# Substitutions in a minibinder against bacterial tRNA-specific adenosine deaminase

Target, a bacterial tRNA-specific adenosine deaminase: MKNSNDEDLKWMRAALRQAAAAERREEVPVGSVVVLNGEIIGRGYNLRETSHDPTSHAEIRAIRQATRRLGDWRLDGATIYITLEPCLMCMGAIKNARISRLVFGASDPKQGASKLATRARAAKDGNDKPLEVCGGVLADEASVQLKNFFRHRRSKARRS

Starting binder: NDLDEDLREYDEILPNITAEEALSDLRFYARRYGKSSRRFRAHARRYYRRFRDEAGEEILEILRQ

All structures and changes in binding described here are computed predictions, not measurements.

## Variant 1

Binder Tyr29, in helix 2, rests against target Arg69, while Arg52, in helix 3, makes no lasting target contact. Might a variant with Tyr29 to Leu and Arg52 to Lys bind more poorly than the starting design?

Result: Yes, poorer binding is expected, and the binder cannot be placed reliably. Losing an aromatic face against arginine is a plausible cause, though neither substitution is tested alone.

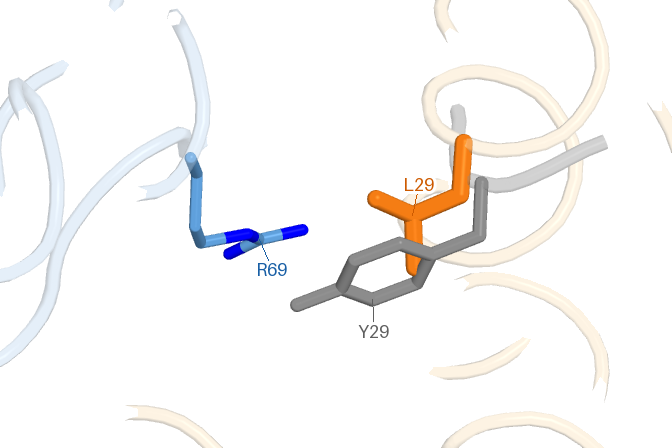
Tyr29 to Leu beside target Arg69, with the old side chain gray, the new one orange and target residues blue. Here and below, any dashes link polar atoms that lie close in one sampled model; the text goes by what most predictions agree on, which may be fewer bonds.

## Variant 2

Imagine Glu12 to Asp with Phe28 to Tyr. Binder Glu12, in helix 1, hydrogen-bonds to target Tyr45 and salt-bridges to Arg61; Phe28, in helix 2, lies against target Ile41, Arg69 and Leu70. How would affinity compare?

Result: Predicted affinity is lower than for the best design so far, and the binding mode is uncertain. Asp may fall short of its partners, or the added hydroxyl may suit the largely nonpolar patch poorly.

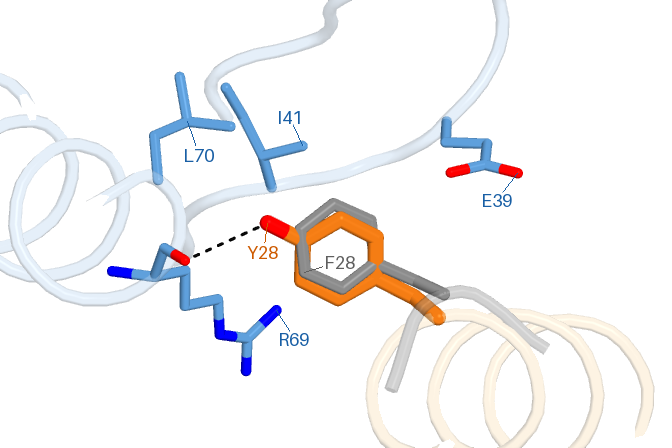
Phe28 to Tyr among target Glu39, Ile41, Arg69 and Leu70.

## Variant 3

Suppose Glu12 to Ser and Thr18 to Tyr were present. Binder Glu12 engages target Tyr45 and Arg61, and Thr18, in the loop between helices 1 and 2, touches target Arg17. Would this be a poorer binder?

Result: Yes, a far poorer one is predicted, with no dependable placement. Ser lacks the charge to pair with Arg61, and Tyr could disturb the loop; either may contribute.

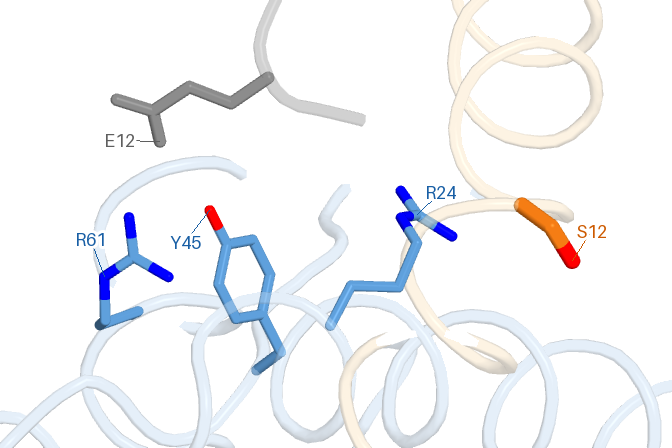
Glu12 to Ser, overlaid on the earlier design's pose, with target Arg24, Tyr45 and Arg61.

## Variant 4

Binder Ile13, in helix 1, sits against target Arg43 and Tyr45, and Arg31, in helix 2, salt-bridges to target Glu39. Where does a variant with Ile13 to Ala and Arg31 to Glu stand relative to the best design so far?

Result: It falls behind in predicted binding, and its position is unresolved. Ala offers less packing surface and Glu would face a like charge, so both are plausible liabilities.

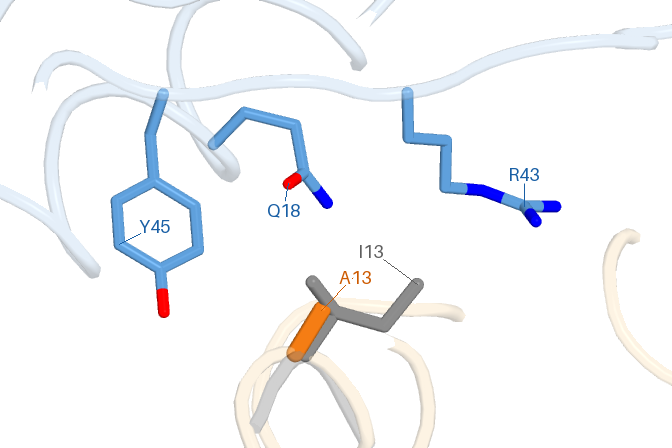
Ile13 to Ala near target Gln18, Arg43 and Tyr45.

## Variant 5

Binder Asp25, in helix 2, forms salt bridges with target Arg43 and Arg69. Is there any binding benefit from Asp25 to Glu?

Result: None; it is a predicted liability, and no trustworthy complex emerges. Since the charge is unchanged, the longer, more flexible side chain probably fits less well between the arginines.

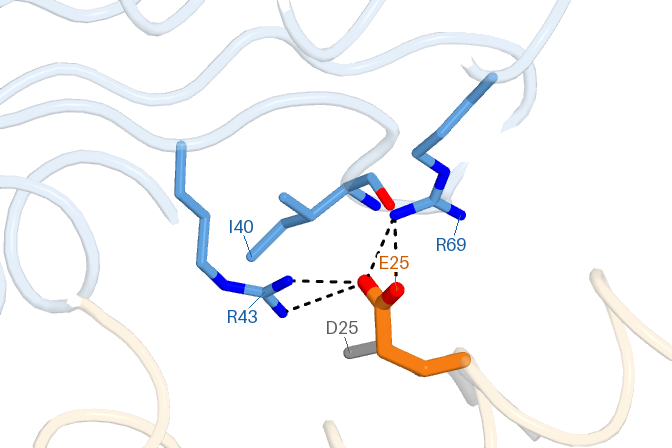
Asp25 to Glu with target Ile40, Arg43 and Arg69.

## Variant 6

Binder Glu21, in helix 2, pairs with target Arg17 and Arg43 and leans on Ile40. Might the Glu21 to Asp variant be expected to bind more poorly?

Result: Yes, much poorer binding is expected, and the docking is unreliable. One methylene less may leave the carboxylate short of its partners and reduce packing on Ile40. Conserving charge is apparently not enough here.

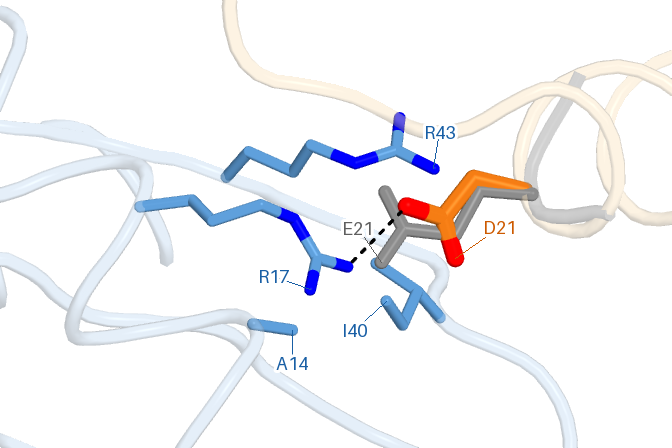
Glu21 to Asp with target Ala14, Arg17, Ile40 and Arg43.

## Variant 7

Imagine a binder that differs only by Glu9 to Ser. This helix 1 glutamate hydrogen-bonds to target Gln65 and salt-bridges to Arg68. How would affinity compare?

Result: Lower affinity is predicted. Ser9 keeps the Gln65 bond but not the salt bridge. Elsewhere, binder Asp6 loses target Arg68, Glu12 its hydrogen bond to target Tyr45, and Asn16 its bond to the target Arg17 backbone. The negative charge may help seat the whole helix.

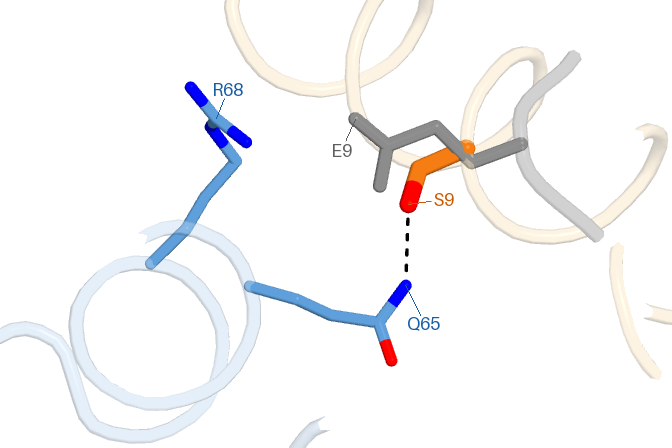
Glu9 to Ser beside target Gln65 and Arg68.

## Variant 8

Suppose Asp25 to Val and Phe28 to Tyr were present. Binder Asp25 bridges target Arg43 and Arg69, while Phe28 covers target Ile41, Arg69 and Leu70. Would this be a poorer binder?

Result: Yes, it is predicted to be far poorer, with no settled binding mode. Val cannot pair with the arginines and is a weak helix former, which may explain the drop, although Tyr28 could share responsibility.

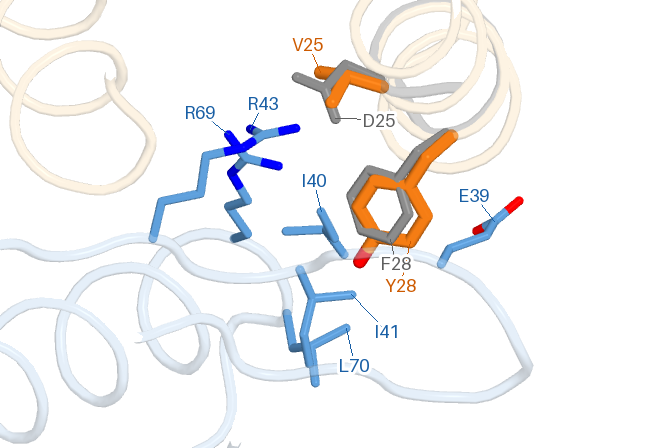
Phe28 to Tyr and Asp25 to Val, overlaid on the earlier design's pose, with target Glu39, Ile40, Ile41, Arg43, Arg69 and Leu70.

## Variant 9

Binder Thr18 touches target Arg17 from the loop. Where does the Thr18 to Asp variant stand against the best design so far?

Result: It is behind in predicted binding, and its placement is doubtful. An acid near arginine looks attractive on paper, and the contacts do not explain the loss. Thr may matter more for shaping the loop.

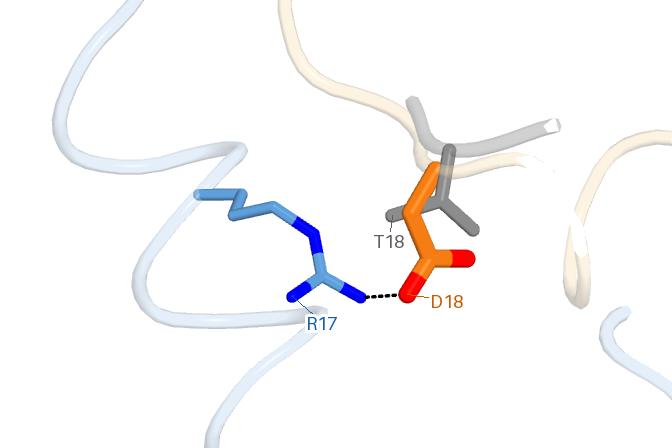
Thr18 to Asp next to target Arg17.

## Variant 10

Binder Glu9 engages target Gln65 and Arg68, and Thr18 meets target Arg17. Is there any benefit from combining Glu9 to Asn with Thr18 to Asp?

Result: No, the pair is a predicted liability, and the complex is poorly defined. Asn cannot form a salt bridge, but Asp18 is already unfavorable alone, so the effect of Asn9 is unclear.

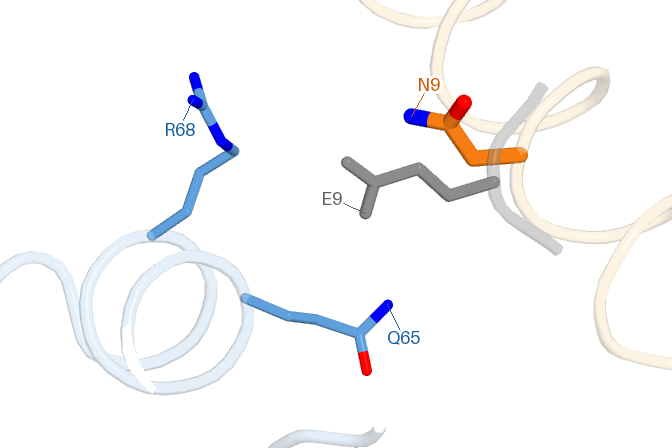
Glu9 to Asn near target Gln65 and Arg68.

## Variant 11

Might Thr18 to Gln, at the binder's loop contact with target Arg17, be expected to weaken binding?

Result: Yes, far weaker binding is expected, without a credible docked position. Thr18 may cap the start of helix 2. Asp can also cap a helix, whereas Gln and Tyr do so poorly, which would fit the larger losses in variants carrying them.

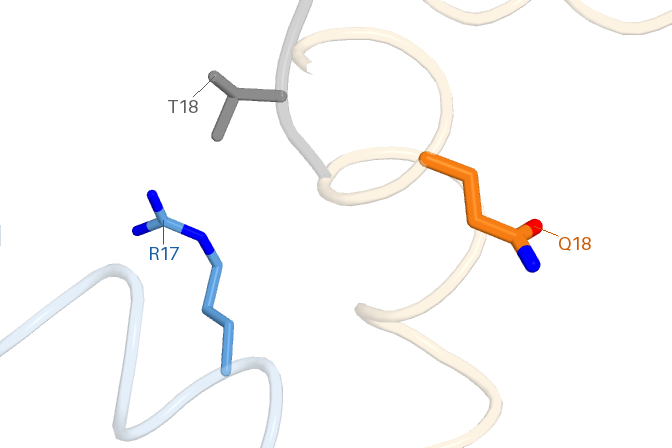
Thr18 to Gln, overlaid on the earlier design's pose, with target Arg17.

## Variant 12

Imagine Glu9 to Asp with Arg32 to Gln. Binder Glu9 contacts target Gln65 and Arg68, while Arg32, in helix 2, hydrogen-bonds to the target Leu70 backbone. How would affinity compare?

Result: Predicted affinity is roughly unchanged, and the starting design stays in place. Asp9 keeps the Arg68 salt bridge but not the Gln65 bond, and Gln32 still reaches Leu70. Binder Asn16 loses its bond to the target Arg17 backbone. Alongside variant 7, this suggests that charge matters more than length at position 9.

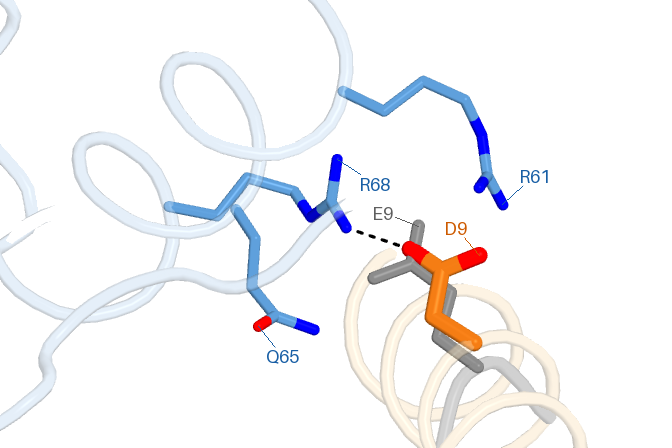
Glu9 to Asp with target Arg61, Gln65 and Arg68.

## Variant 13

Binder Asn16, at the end of helix 1, touches target Arg17 and Ala21 and hydrogen-bonds to Arg24 and the Arg17 backbone. Suppose Asn16 to Tyr were present. Would this be a poorer binder?

Result: No, a better one is predicted, and Tyr16 is carried forward. It lies across target Arg17, Ala20 and Ala21, with a hydrogen bond to Arg17 involving backbone. The Arg24 bond disappears, as does binder Thr18's contact with Arg17. Small alanines leave room for a ring, and covering them probably outweighs those losses.

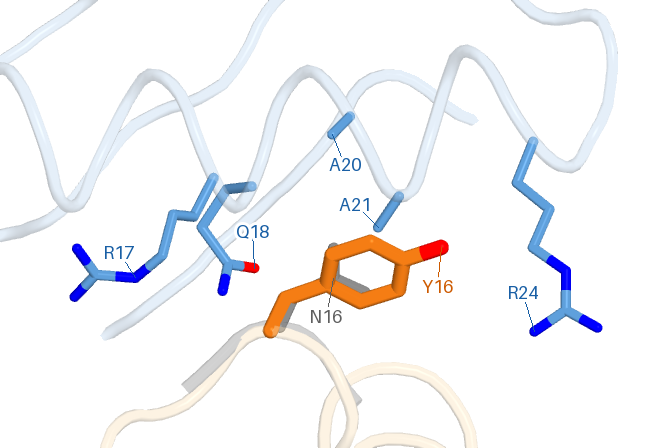
Asn16 to Tyr with target Arg17, Gln18, Ala20, Ala21 and Arg24.

## Variant 14

In the best design so far, Tyr10 in helix 1 touches target Gln65 and hydrogen-bonds to Arg69, while Tyr33 in helix 2 bonds to the target backbone at Arg68 and Arg69. Where does a variant with Tyr10 to Leu and Tyr33 to Phe stand?

Result: It moves ahead in predicted binding, and both substitutions are kept. Leu10 makes no persistent target contact, and Phe33 only grazes Arg69. The contacts do not explain the gain; better packing within the binder is one possibility.

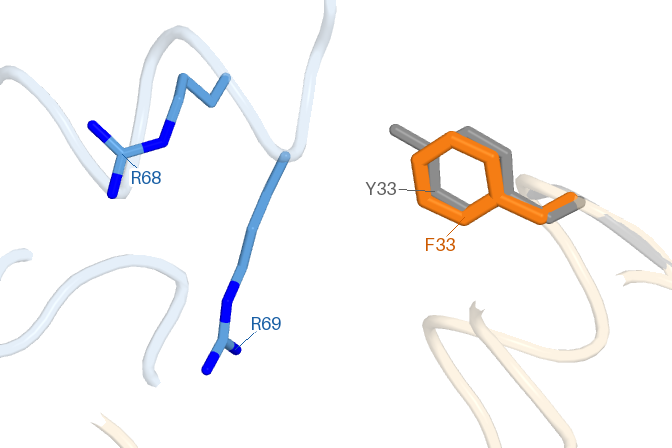
Tyr33 to Phe beside target Arg68 and Arg69.

## Variant 15

Binder Ile13 rests on target Arg43 and Tyr45, and Ile17, in the loop, also meets Arg43. Is there any benefit from Ile13 to Val with Ile17 to Leu?

Result: Yes, a benefit is predicted, and both join the best design so far. Val13 contacts target Gln18 and Tyr45, while Leu17 stays on Arg43. Binder Glu5 gains packing and a salt bridge with target Arg68, and Glu12 a hydrogen bond to target Tyr45, though Glu21 loses its salt bridge to Arg43. Together, the reshaped side chains may let helix 1 settle better.

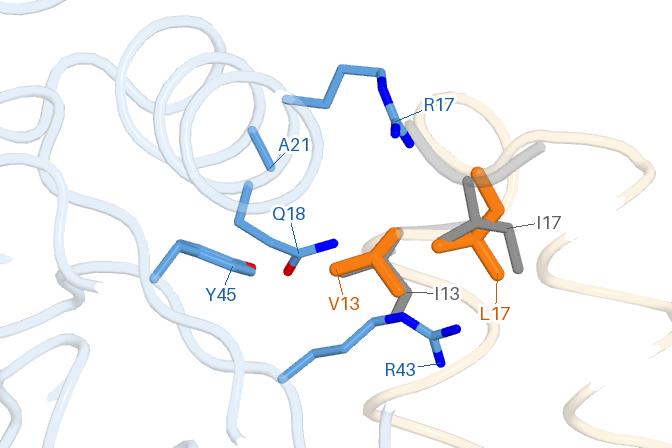
Ile13 to Val and Ile17 to Leu with target Arg17, Gln18, Ala21, Arg43 and Tyr45.

## Variant 16

In binder helix 2, Glu20 salt-bridges to target Lys10, and Asp25 to target Arg43 and Arg69. Might Glu20 to Asp with Asp25 to Glu be expected to bind more poorly?

Result: Yes, much poorer binding is expected. Asp20 loses Lys10, probably for lack of reach. Glu25 keeps its salt bridges, yet binder Glu12 loses its packing on target Tyr45 and its pairing with Arg61. The longer acid may displace the binder, consistent with variant 5, but the substitutions' shares cannot be separated.

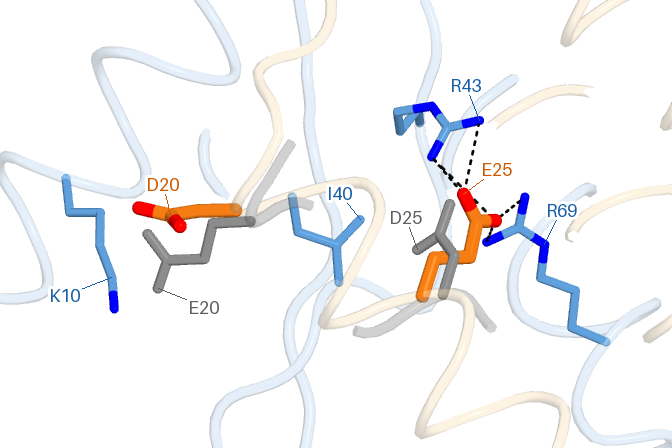
Asp25 to Glu and Glu20 to Asp with target Lys10, Ile40, Arg43 and Arg69.

## Variant 17

Imagine Phe28 to Ile with Arg31 to Ser. Binder Phe28 lies on target Ile41, Arg69 and Leu70, and Arg31 pairs with target Glu39. How would affinity compare?

Result: Far lower affinity is predicted. Ile28 only brushes target Glu39, Ile40, Ile41 and Arg69, Ser31 makes no stable contact, and binder Val13 leaves target Gln18. Thinner packing combined with the missing salt bridge probably loosens helix 2.

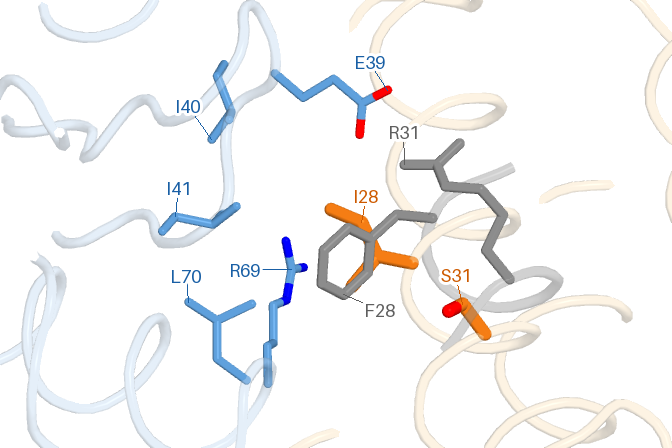
Phe28 to Ile and Arg31 to Ser with target Glu39, Ile40, Ile41, Arg69 and Leu70.

## Variant 18

Binder Tyr16 covers target Arg17, Ala20 and Ala21, with a backbone hydrogen bond to Arg17. Suppose Tyr16 to Trp were present. Would this be a poorer binder?

Result: No, it is predicted to be about as good, and Tyr16 stays. Trp keeps those contacts and also touches target Arg24. The smaller ring may already cover the useful surface.

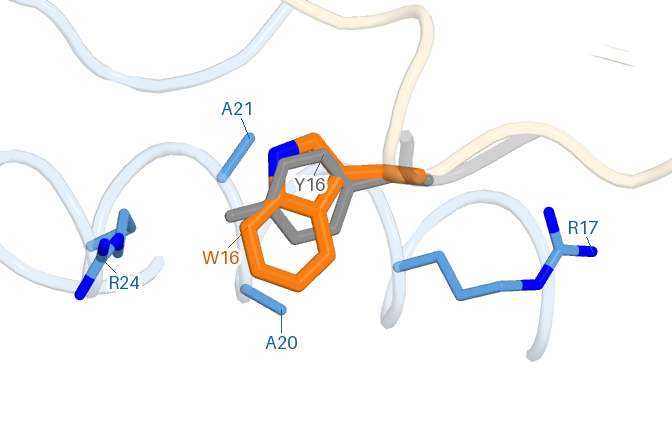
Tyr16 to Trp with target Arg17, Ala20, Ala21 and Arg24.

## Variant 19

Binder Phe28 sits against target Ile41, Arg69 and Leu70, while Phe33 just skims Arg69. Where does a variant with Phe28 to Ile and Phe33 to Leu stand against the best design so far?

Result: It is level in predicted binding and is not adopted. Ile28 contacts target Glu39, Ile41 and Arg69, while Leu33 has no regular partner. Binder Leu3 picks up target Arg68 and Asp6 gains target Gln65, but Glu9 loses both, and Glu12 loses its hydrogen bond to target Tyr45. Ile28 is tolerable here, which hints that losing Arg31 matters in variant 17, though the backgrounds differ.

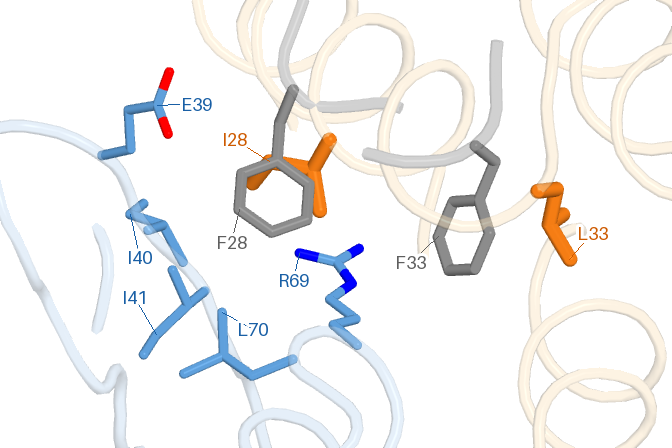
Phe28 to Ile and Phe33 to Leu with target Glu39, Ile40, Ile41, Arg69 and Leu70.

## The best design overall

Variant 15 is the best design, with a confidently modelled interface and far better predicted binding than the start. It carries Tyr10 to Leu, Ile13 to Val, Asn16 to Tyr, Ile17 to Leu and Tyr33 to Phe.

Final binder: NDLDEDLRELDEVLPYLTAEEALSDLRFYARRFGKSSRRFRAHARRYYRRFRDEAGEEILEILRQ

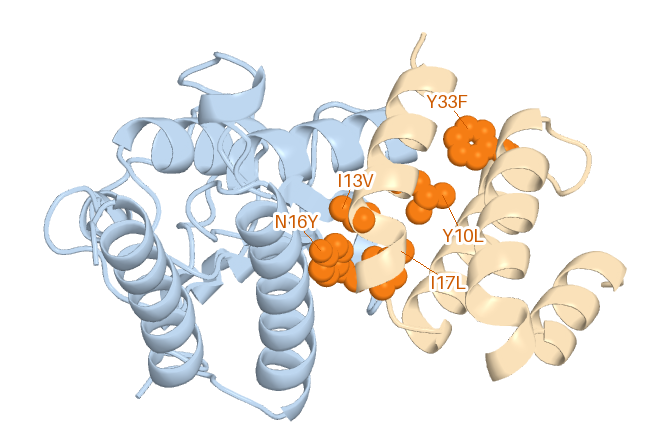
The final complex, with the target pale blue, the binder pale orange and side chains that differ from the start as orange spheres.

## What this target wants from a binder

The predictions favor well-placed acids against this arginine-rich surface. In helix 1, binder Glu5, Asp6 and an acid at position 9 face target Arg68, while Glu12 engages target Arg25, Tyr45 and Arg61. In helix 2, length appears to matter too: Glu21 suits target Arg17, and the shorter Asp25 suits target Arg43 and Arg69. Binder Glu20 pairs with target Lys10 and Arg31 with target Glu39, though neither is tested alone.

For packing, the predictions favor an aromatic ring at binder position 16 over target Ala20 and Ala21, Val13 with Leu17 near target Tyr45 and Arg43, and a nonpolar residue at 28 against target Ile41. Binder Tyr29 on target Arg69 is worth retaining, whereas the hydrogen bonds from Tyr10 and Tyr33 appear dispensable.

The predictions argue against replacing binder Thr18, neutralizing or reversing the paired charges, and assuming that Asp and Glu are interchangeable.